Target, the alpha subunit of sulfopyruvate decarboxylase from Streptomyces: MTDIASVLTTWCPDLCVATPCGVLAPLLGRLQEHHSGFRYVHREDNAVALAVGTALAGGRGAVLMQNSGFGQSVNVLASLVEPFDVPLGLVVSMRGTGVDGTRENRGMGRVTIPVLEHLGLPWRMLGGDDQHSAVTWFETMLADRAGPAVLLVPPESFGWSAAQ

Starting minibinder, 82 residues: MKIELEKIPLKEDRKVIEVTIEDDDGNYFVGPVAKLPDGRIKLVLGAESPNGKPEIIDISEVSDDEELKKAIKEVNELFKER

In silico complex, binder last:
């Protein structure tokens, strides 16, 4: 959590926008307190358009959303982000996976990674004990403006639990 | 066609301004206007775009639409005010 907030504050200073998400809530709260460019927006696909505009202007931006919002954003990601290799950060919570048994989220839980693969968007999953952490990869992509970078966040990453 | 501008300060230099466009049929199109380092001005339309198709539109040049001409002039002035 703290590492992700620091990465976004350092490498995406020009834009950091989110839609509300319970899984990401501790991270969003930290960004709201410490990232001067952080704000909530109403639609995930418009948030992606803001990040594209920021990149065109030479700036650095990121968008945070639930994977249902990623699903809503497929059109803008396929049309404007991947084809032009737009440098932006995307943080997506993985509702409907792992400890999240919520029925209405299971569909996006199953399809988020396959859709990312079919779109050709590079991604890494937060967590695990590997030597090349997803956060390190995400930071490098953002620092280098290497293209779009997607960080996936499992439901349990920040202590989220389903009601029950 | 009506074009409304909303300054959303993403950074001190105000390189990006969110624009709302209402066409004659009452449809709304919302997206950022970005000034590129080479001076070109582009409108990024995401989900709220004509036909639902995301696109990037160069609006640096004057068109024959009077409301668009006015809005482009206003956008250019907003970018110069910093």
């Amino acid at each position: 959590m703290t590492d992700i907030a620091s990465v976004l504050t350092t490498w995406c200073p020009d834009l950091c926008v989110a839609t509300p998400c319970g899984v990401l809530a501790p991270l969003l709260g930290r960004l709201q307190e410490h990232h001067s460019g952080f704000r909530y927006v109403h639609r995930e696909d418009n948030a992606v358009a803001l990040a594209v505009g920021t990149a065109l202007a030479g700036g650095r931006g990121a968008v945070l959303m639930q994977n249902s919002g990623f699903g809503q954003s497929v059109n803008v990601l396929a049309s404007l982000v991947e084809p032009f290799d737009v440098p932006l950060g995307l943080v997506v919570s993985m509702r409907g996976t792992g400890v999240d048994g919520t029925r209405e989220n299971r569909g996006m839980g199953r399809v988020t990674i396959p859709v990312l693969e079919h779109l050709g968007l590079p991604w890494r999953m937060l967590g695990g004990d590997d030597q090349h952490s997803a956060v390190t990869w995400f930071e490098t992509m953002l620092a280098d403006r290497a293209g779009p970078a997607v960080l996936l966040v499992p439901p349990e990453s920040f202590g989220w639990s389903a009601a029950q | 066609m009506k074009i409304e501008l909303e300054k959303i300060p993403l950074k001190e230099d105000r390189k990006v301004i969110e624009v709302t466009i209402e066409d004659d049929d009452g449809n709304y199109f919302v997206g950022p206007v970005a000034k590129l380092p080479d001076g070109r001005i582009k409108l990024v339309l995401g989900a709220e775009s004509p036909n639902g198709k995301p696109e990037i539109i160069d609006i640096s040049e004057v068109s024959d639409d009077e409301e668009l001409k006015k809005a482009i002039k206003e956008v250019n002035e907003l970018f110069k005010e910093r």

The target site is largely helical, comprising Asp45, Asn46, Ala49, Leu50, Val52, Gly53, Thr54, Leu56, Ala57, Asn75, Val76, Ser79 and Leu80. A strand supplies Arg39, and loops add Pro13, Asp14, Ser36, Arg43, Gly58 and Gly59. All structures and outcomes here are computed, not measured, and real binding may differ.

The starting design, which has no reliably predicted placement on the target, is the current lead at the outset. Every change is made in the binder.

## Candidate 1

Do V16I and P54N improve binding, or are they a liability? They are a predicted liability. The binder gains a methyl group in its second strand and trades a rigid loop proline for polar asparagine. Neither version docks convincingly, so contacts offer no explanation.

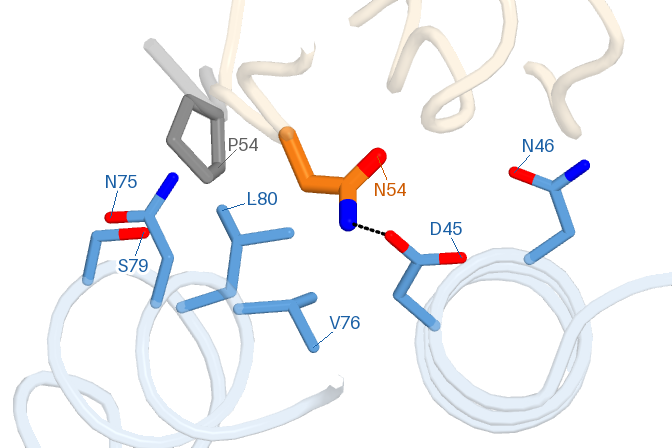
P54N near target Asn75, Val76, Ser79 and Leu80, with the old side chain gray, the new one orange and target residues blue. In every panel, a dashed line is a polar contact in that particular model; a bond that most other predictions lack is treated as absent in the text.

## Candidate 2

With P54N alone, does the binder hold on as well as before? No, it is predicted to hold on less well. Placement remains uncertain, but this loop change is unfavorable by itself, perhaps because proline restrains the backbone.

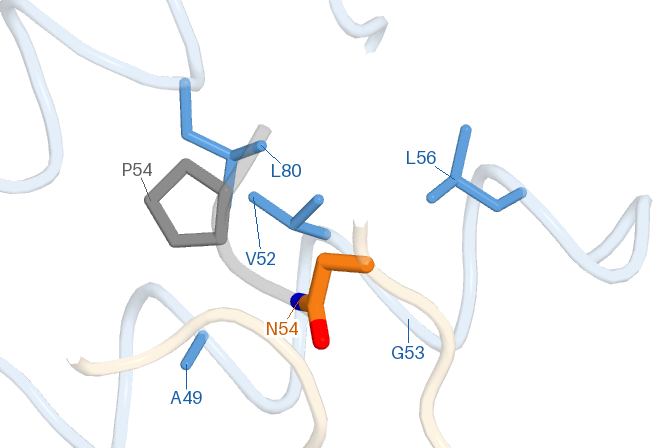
P54N near target Val52, Leu56 and Leu80, with the old binder laid onto the new pose.

## Candidate 3

How does E55Q affect binding? Predicted binding is about the same. Removing a negative charge from the fifth strand leaves the docking unresolved, and the starting design stays the current lead.

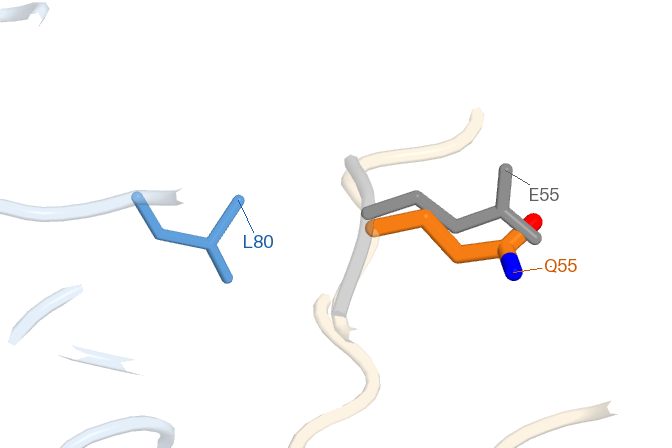
E55Q beside target Leu80.

## Candidate 4

Should V16I, G31M, G46N and P54L be carried forward? No, they seem to undermine predicted binding. Two binder glycines, in the third strand and a loop, gain side chains, and Pro54 is again lost. With no dependable pose, the cost cannot be apportioned.

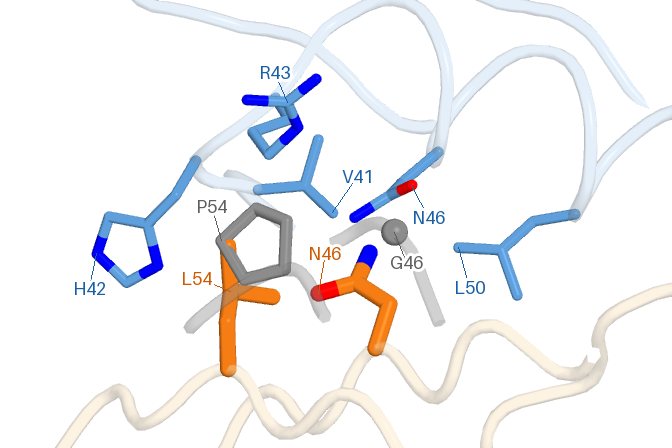
P54L and G46N with target Arg43, Asn46 and Leu50, the old binder laid onto the new pose.

## Candidate 5

What consequence do I8E and E55D have? Binding is expected to weaken. A hydrophobic residue in the first strand becomes acidic, and an acid in the fifth is shortened. There is still no trustworthy interface to show why.

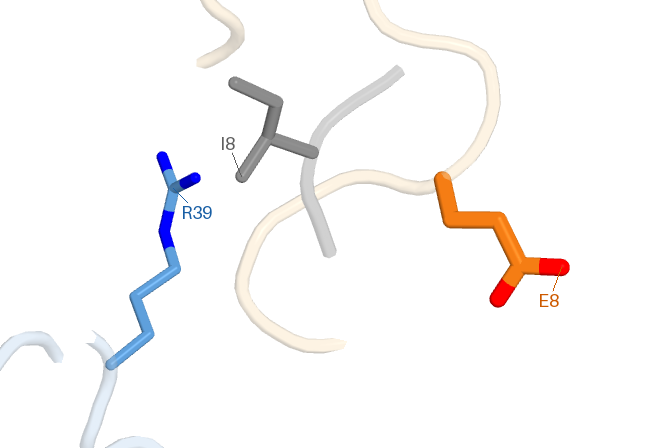
I8E beside target Arg39.

## Candidate 6

Does P32A help binding, or is it a liability? It improves predicted binding and becomes the current lead. A defined pose now appears, with binder Ala32 resting against target Leu50. Proline lacks a backbone NH and fits poorly within a sheet, so removing it probably lets the third strand sit properly against the target helix.

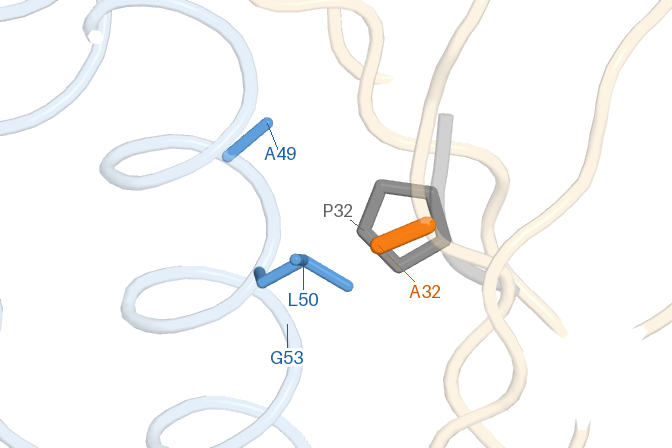
P32A with target Ala49, Leu50 and Gly53.

## Candidate 7

Does the variant with I8V, K15W, V30N and V44Y hold on as well as the current lead? No, its predicted hold is weaker, and the pose becomes uncertain.

All four original residues touch the target: Ile8 meets Leu15, Arg39 and Leu50, Lys15 meets Ala57, Val30 meets Asn46, and Val44 meets Ala49 and Val52. Tyrosine may be too bulky for that last spot, though no change is tested separately.

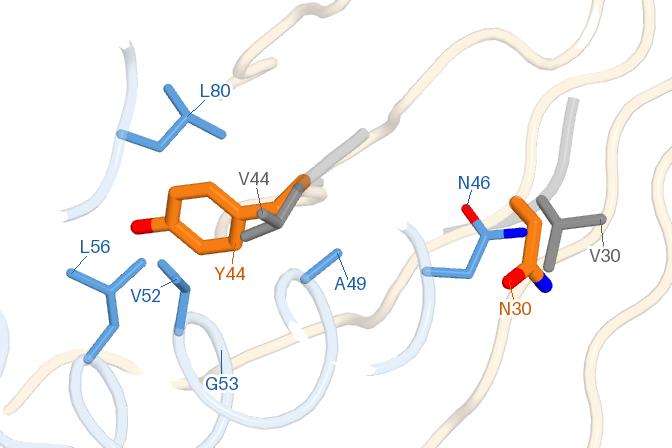
V44Y and V30N with target Asn46, Ala49 and Val52, the variant laid onto the earlier design's pose.

## Candidate 8

How does binding fare with E18M, V30D, A34V and I56R? It is predicted to be severely impaired, with no reliable docking left.

Binder Glu18 loses its salt bridge to target Arg39. Charges replace Val30, which lies against target Asn46, and Ile56, which lies against target Leu56 and Leu80, while a larger residue replaces Ala34 opposite target Gly53. Burying charge and crowding a close fit could both contribute.

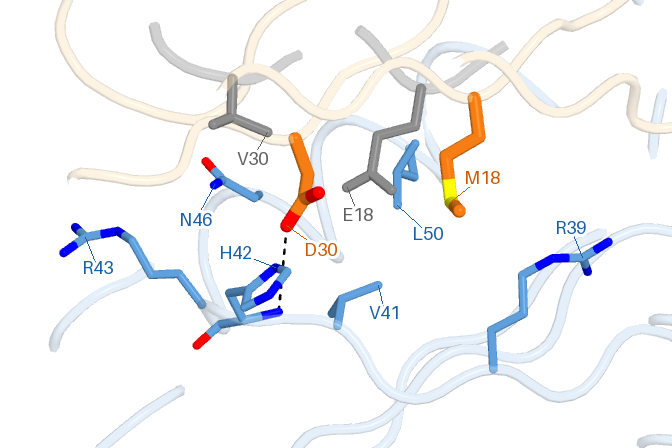
E18M and V30D with target Arg39, Arg43, Asn46 and Leu50.

## Candidate 9

Should A32V, A47G, E48N and E61D be kept? Yes, they boost predicted binding greatly, and all four enter the current lead.

Binder Val32 reaches target Ala49 as well as Leu50, and valine suits a strand. In the binder's loops, Gly47 gives up alanine's faint contacts with target Arg43 and Asp45, Asn48 begins to graze those two and Asn46, and position 61 stays clear of the target. Backbone hydrogen bonds also appear from binder Lys11 to target Asp14 and from binder Gly52 to target Asn75. Fuller packing at position 32 is a plausible contributor, but the gain belongs to the set.

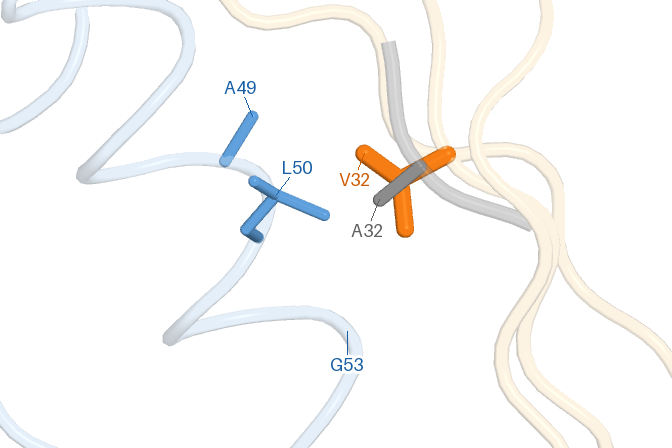
A32V with target Ala49, Leu50 and Gly53.

## Candidate 10

What do V16I and I59L do to binding? It is expected to become weaker. Binder Val16 only brushes target Leu50, Gly53, Thr54 and Ala57, whereas Ile16 settles against Gly53. Loop position 59 makes no lasting contact either way. Binder Gly47 and Asn48 even gain hydrogen bonds to target Asn46, so the contacts do not account for the decline.

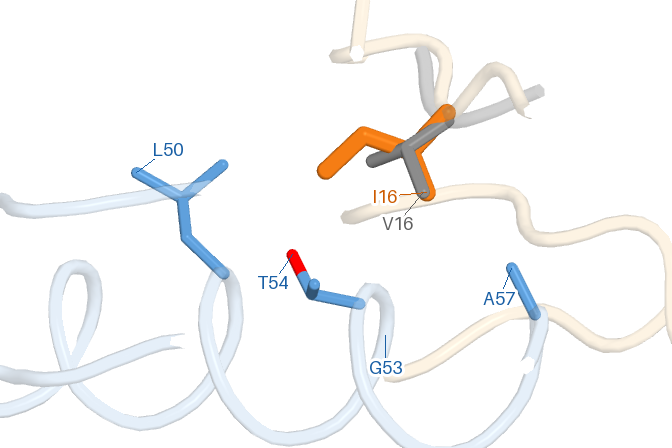
V16I with target Leu50, Gly53, Thr54 and Ala57.

## Candidate 11

Is P54N an improvement or a liability in the current lead? It is predicted to be a major liability.

Binder Pro54 nestles among target Asn75, Val76, Ser79 and Leu80. Asparagine still touches Val76 and Leu80, and forms hydrogen bonds with Ser79 and with Asn75, including its backbone. These apparently cannot make up for the ring's snug fit and rigidity, a reading consistent with the earlier asparagine and leucine variants.

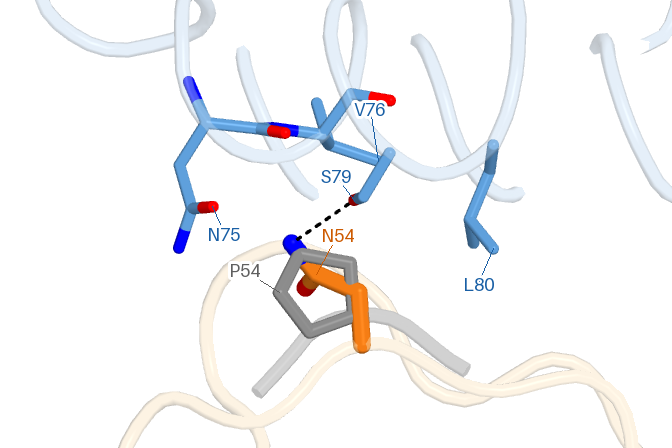
P54N with target Asn75, Val76, Ser79 and Leu80.

## Candidate 12

With L36E, N48H, P54A and I56D, does the binder keep its grip? No, the modelled grip is far weaker, and the placement is no longer dependable.

Acids replace binder Leu36 and Ile56, which both cover target Leu56, with Ile56 also reaching Leu80. The Pro54 ring goes too, and histidine replaces the lightly engaged Asn48. Charge against this hydrophobic patch is a likely cost, though it is not isolated.

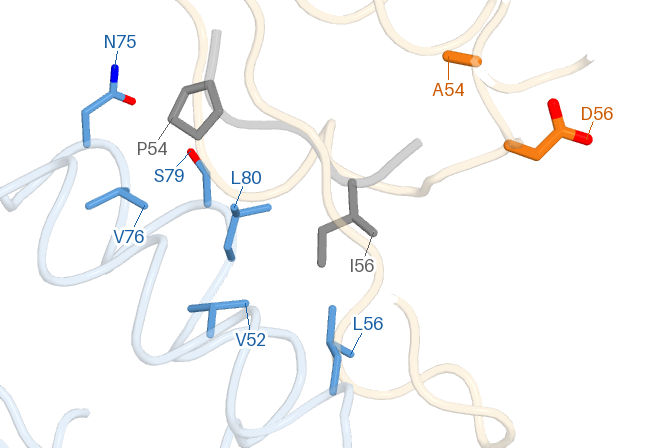
P54A and I56D with target Leu56, Asn75, Val76 and Leu80, the variant laid onto the earlier design's pose.

## Candidate 13

What is the binding outcome of K7V with V16I? Predicted binding improves, and both join the current lead.

First-strand position 7 stays off the target, and Ile16 skims the same residues as valine. The gains lie nearby: binder Ile8, Leu10 and Lys11 now lean on target Arg39, Thr54 and Asp14, respectively. The first strand may be seated better. V16I also appears in unfavorable candidates, so it cannot be called helpful by itself.

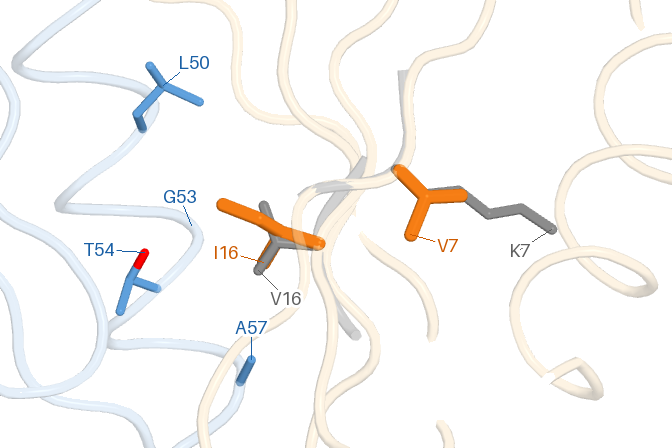
V16I and K7V, with target Leu50, Gly53, Thr54 and Ala57.

## Candidate 14

Should E22I and N76Y go forward? Yes, they seem to strengthen predicted binding, and this becomes the current lead. Neither position, one in the binder's second strand and one in its helix, touches the target steadily before or after. Any benefit is presumably indirect, perhaps through the binder's own fold.

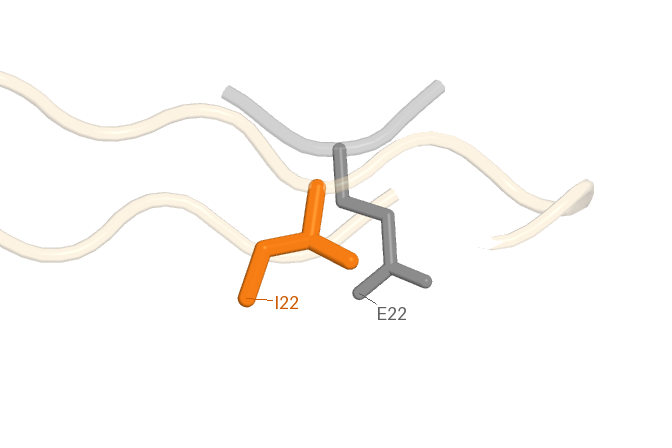
E22I, with no target residue close enough to be drawn.

## Candidate 15

What follows from E6R, R14H, V30I and E55M? Binding is predicted to weaken.

Binder Glu6 forms a salt bridge with target Arg39, and arginine puts two positive charges together instead. His14 loses the hydrogen bond from binder Arg14 to the backbone of target Gly58. Ile30 still meets target Asn46, and Met55, like glutamate, only grazes target Leu80. Binder Leu10 and Asn48 also lose their packing against target Thr54 and Arg43. The two disrupted polar contacts are the likeliest causes.

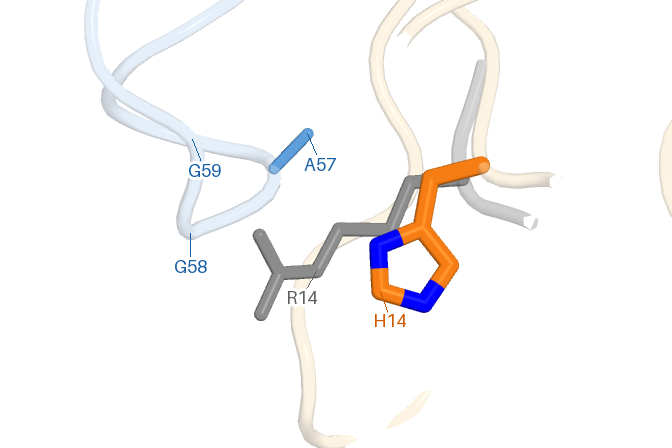
R14H with target Ala57, Gly58 and Gly59.

## Candidate 16

Does R14D improve binding or hinder it? It hinders predicted binding. Binder Asp14 merely brushes target Ala57, the bond to the Gly58 backbone disappears, and binder Lys11 loses its hydrogen bond to target Ser36. Since histidine also misses Gly58, this position probably needs arginine's reach and hydrogen-bond donors.

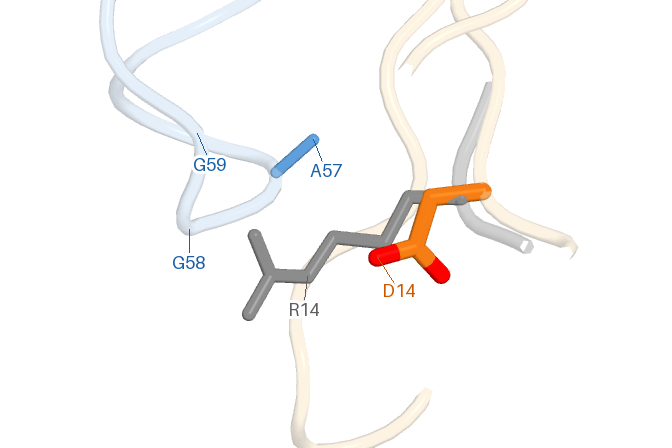
R14D with target Ala57, Gly58 and Gly59.

## Candidate 17

Does the variant with V30S and A34N hold on as well as before? No, it is expected to hold on less well.

Binder Ser30 has only slight contact with target Asn46, where valine packs. Asn34 touches target Leu56 as well as Gly53, while binder Arg14 gains a hydrogen bond to the backbone of target Ala57 and binder Glu18 meets target Leu50. The added contacts may not repay the cost of putting polar groups in two close-packed sites.

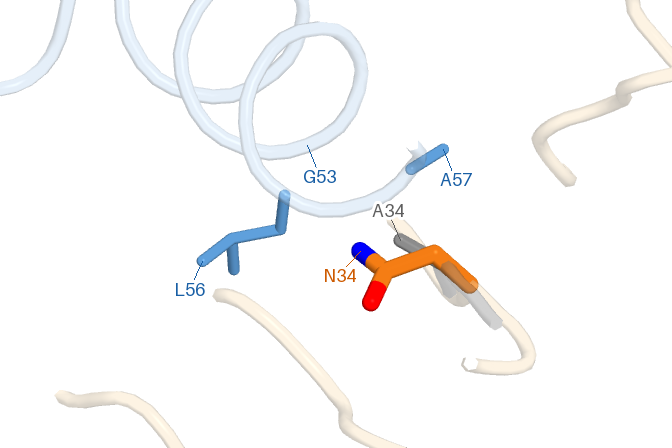
A34N with target Gly53, Leu56 and Ala57.

## What does this target want from a binder?

The best design overall is candidate 14: MKIELEVIPLKEDRKIIEVTIIDDDGNYFVGVVAKLPDGRIKLVLGGNSPNGKPEIIDISDVSDDEELKKAIKEVYELFKER

It carries K7V, V16I, E22I, P32V, A47G, E48N, E61D and N76Y. It has a confidently modelled interface and is predicted to bind far better than the start.

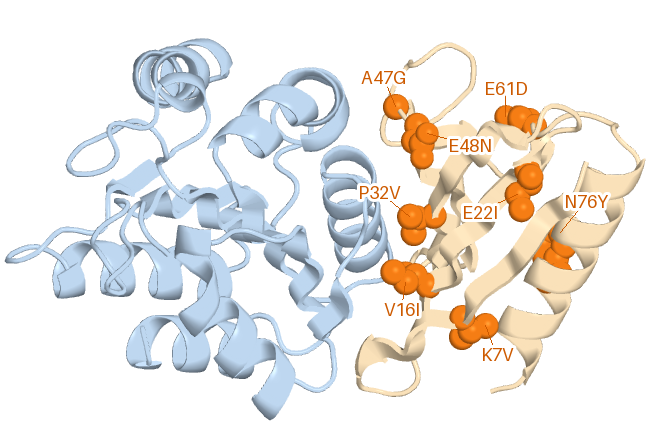
The final complex, with the target pale blue, the binder pale orange and side chains that differ from the start as orange spheres.

The predictions favor compact nonpolar side chains against the target's helices: binder Val30 on Asn46, Val32 on Ala49 and Leu50, Ala34 on Gly53, Val44 on Ala49 and Val52, and Ile56 on Leu56 and Leu80. They favor proline at loop position 54, against target Asn75, Val76, Ser79 and Leu80, but not at strand position 32.

Around this center, they favor an acid at binder position 6 for target Arg39 and arginine at position 14 for the target's Gly58 backbone. Binder Ile8, Leu10 and Asn48 add packing, while Lys11 and Gly52 supply hydrogen bonds.

The predictions argue against charged, polar or bulky replacements in the nonpolar center, and against positive charge facing target Arg39, although these lessons come from grouped changes. Single changes most clearly support keeping binder Pro54 and Arg14, and at position 54 even new hydrogen bonds do not compensate for losing the ring.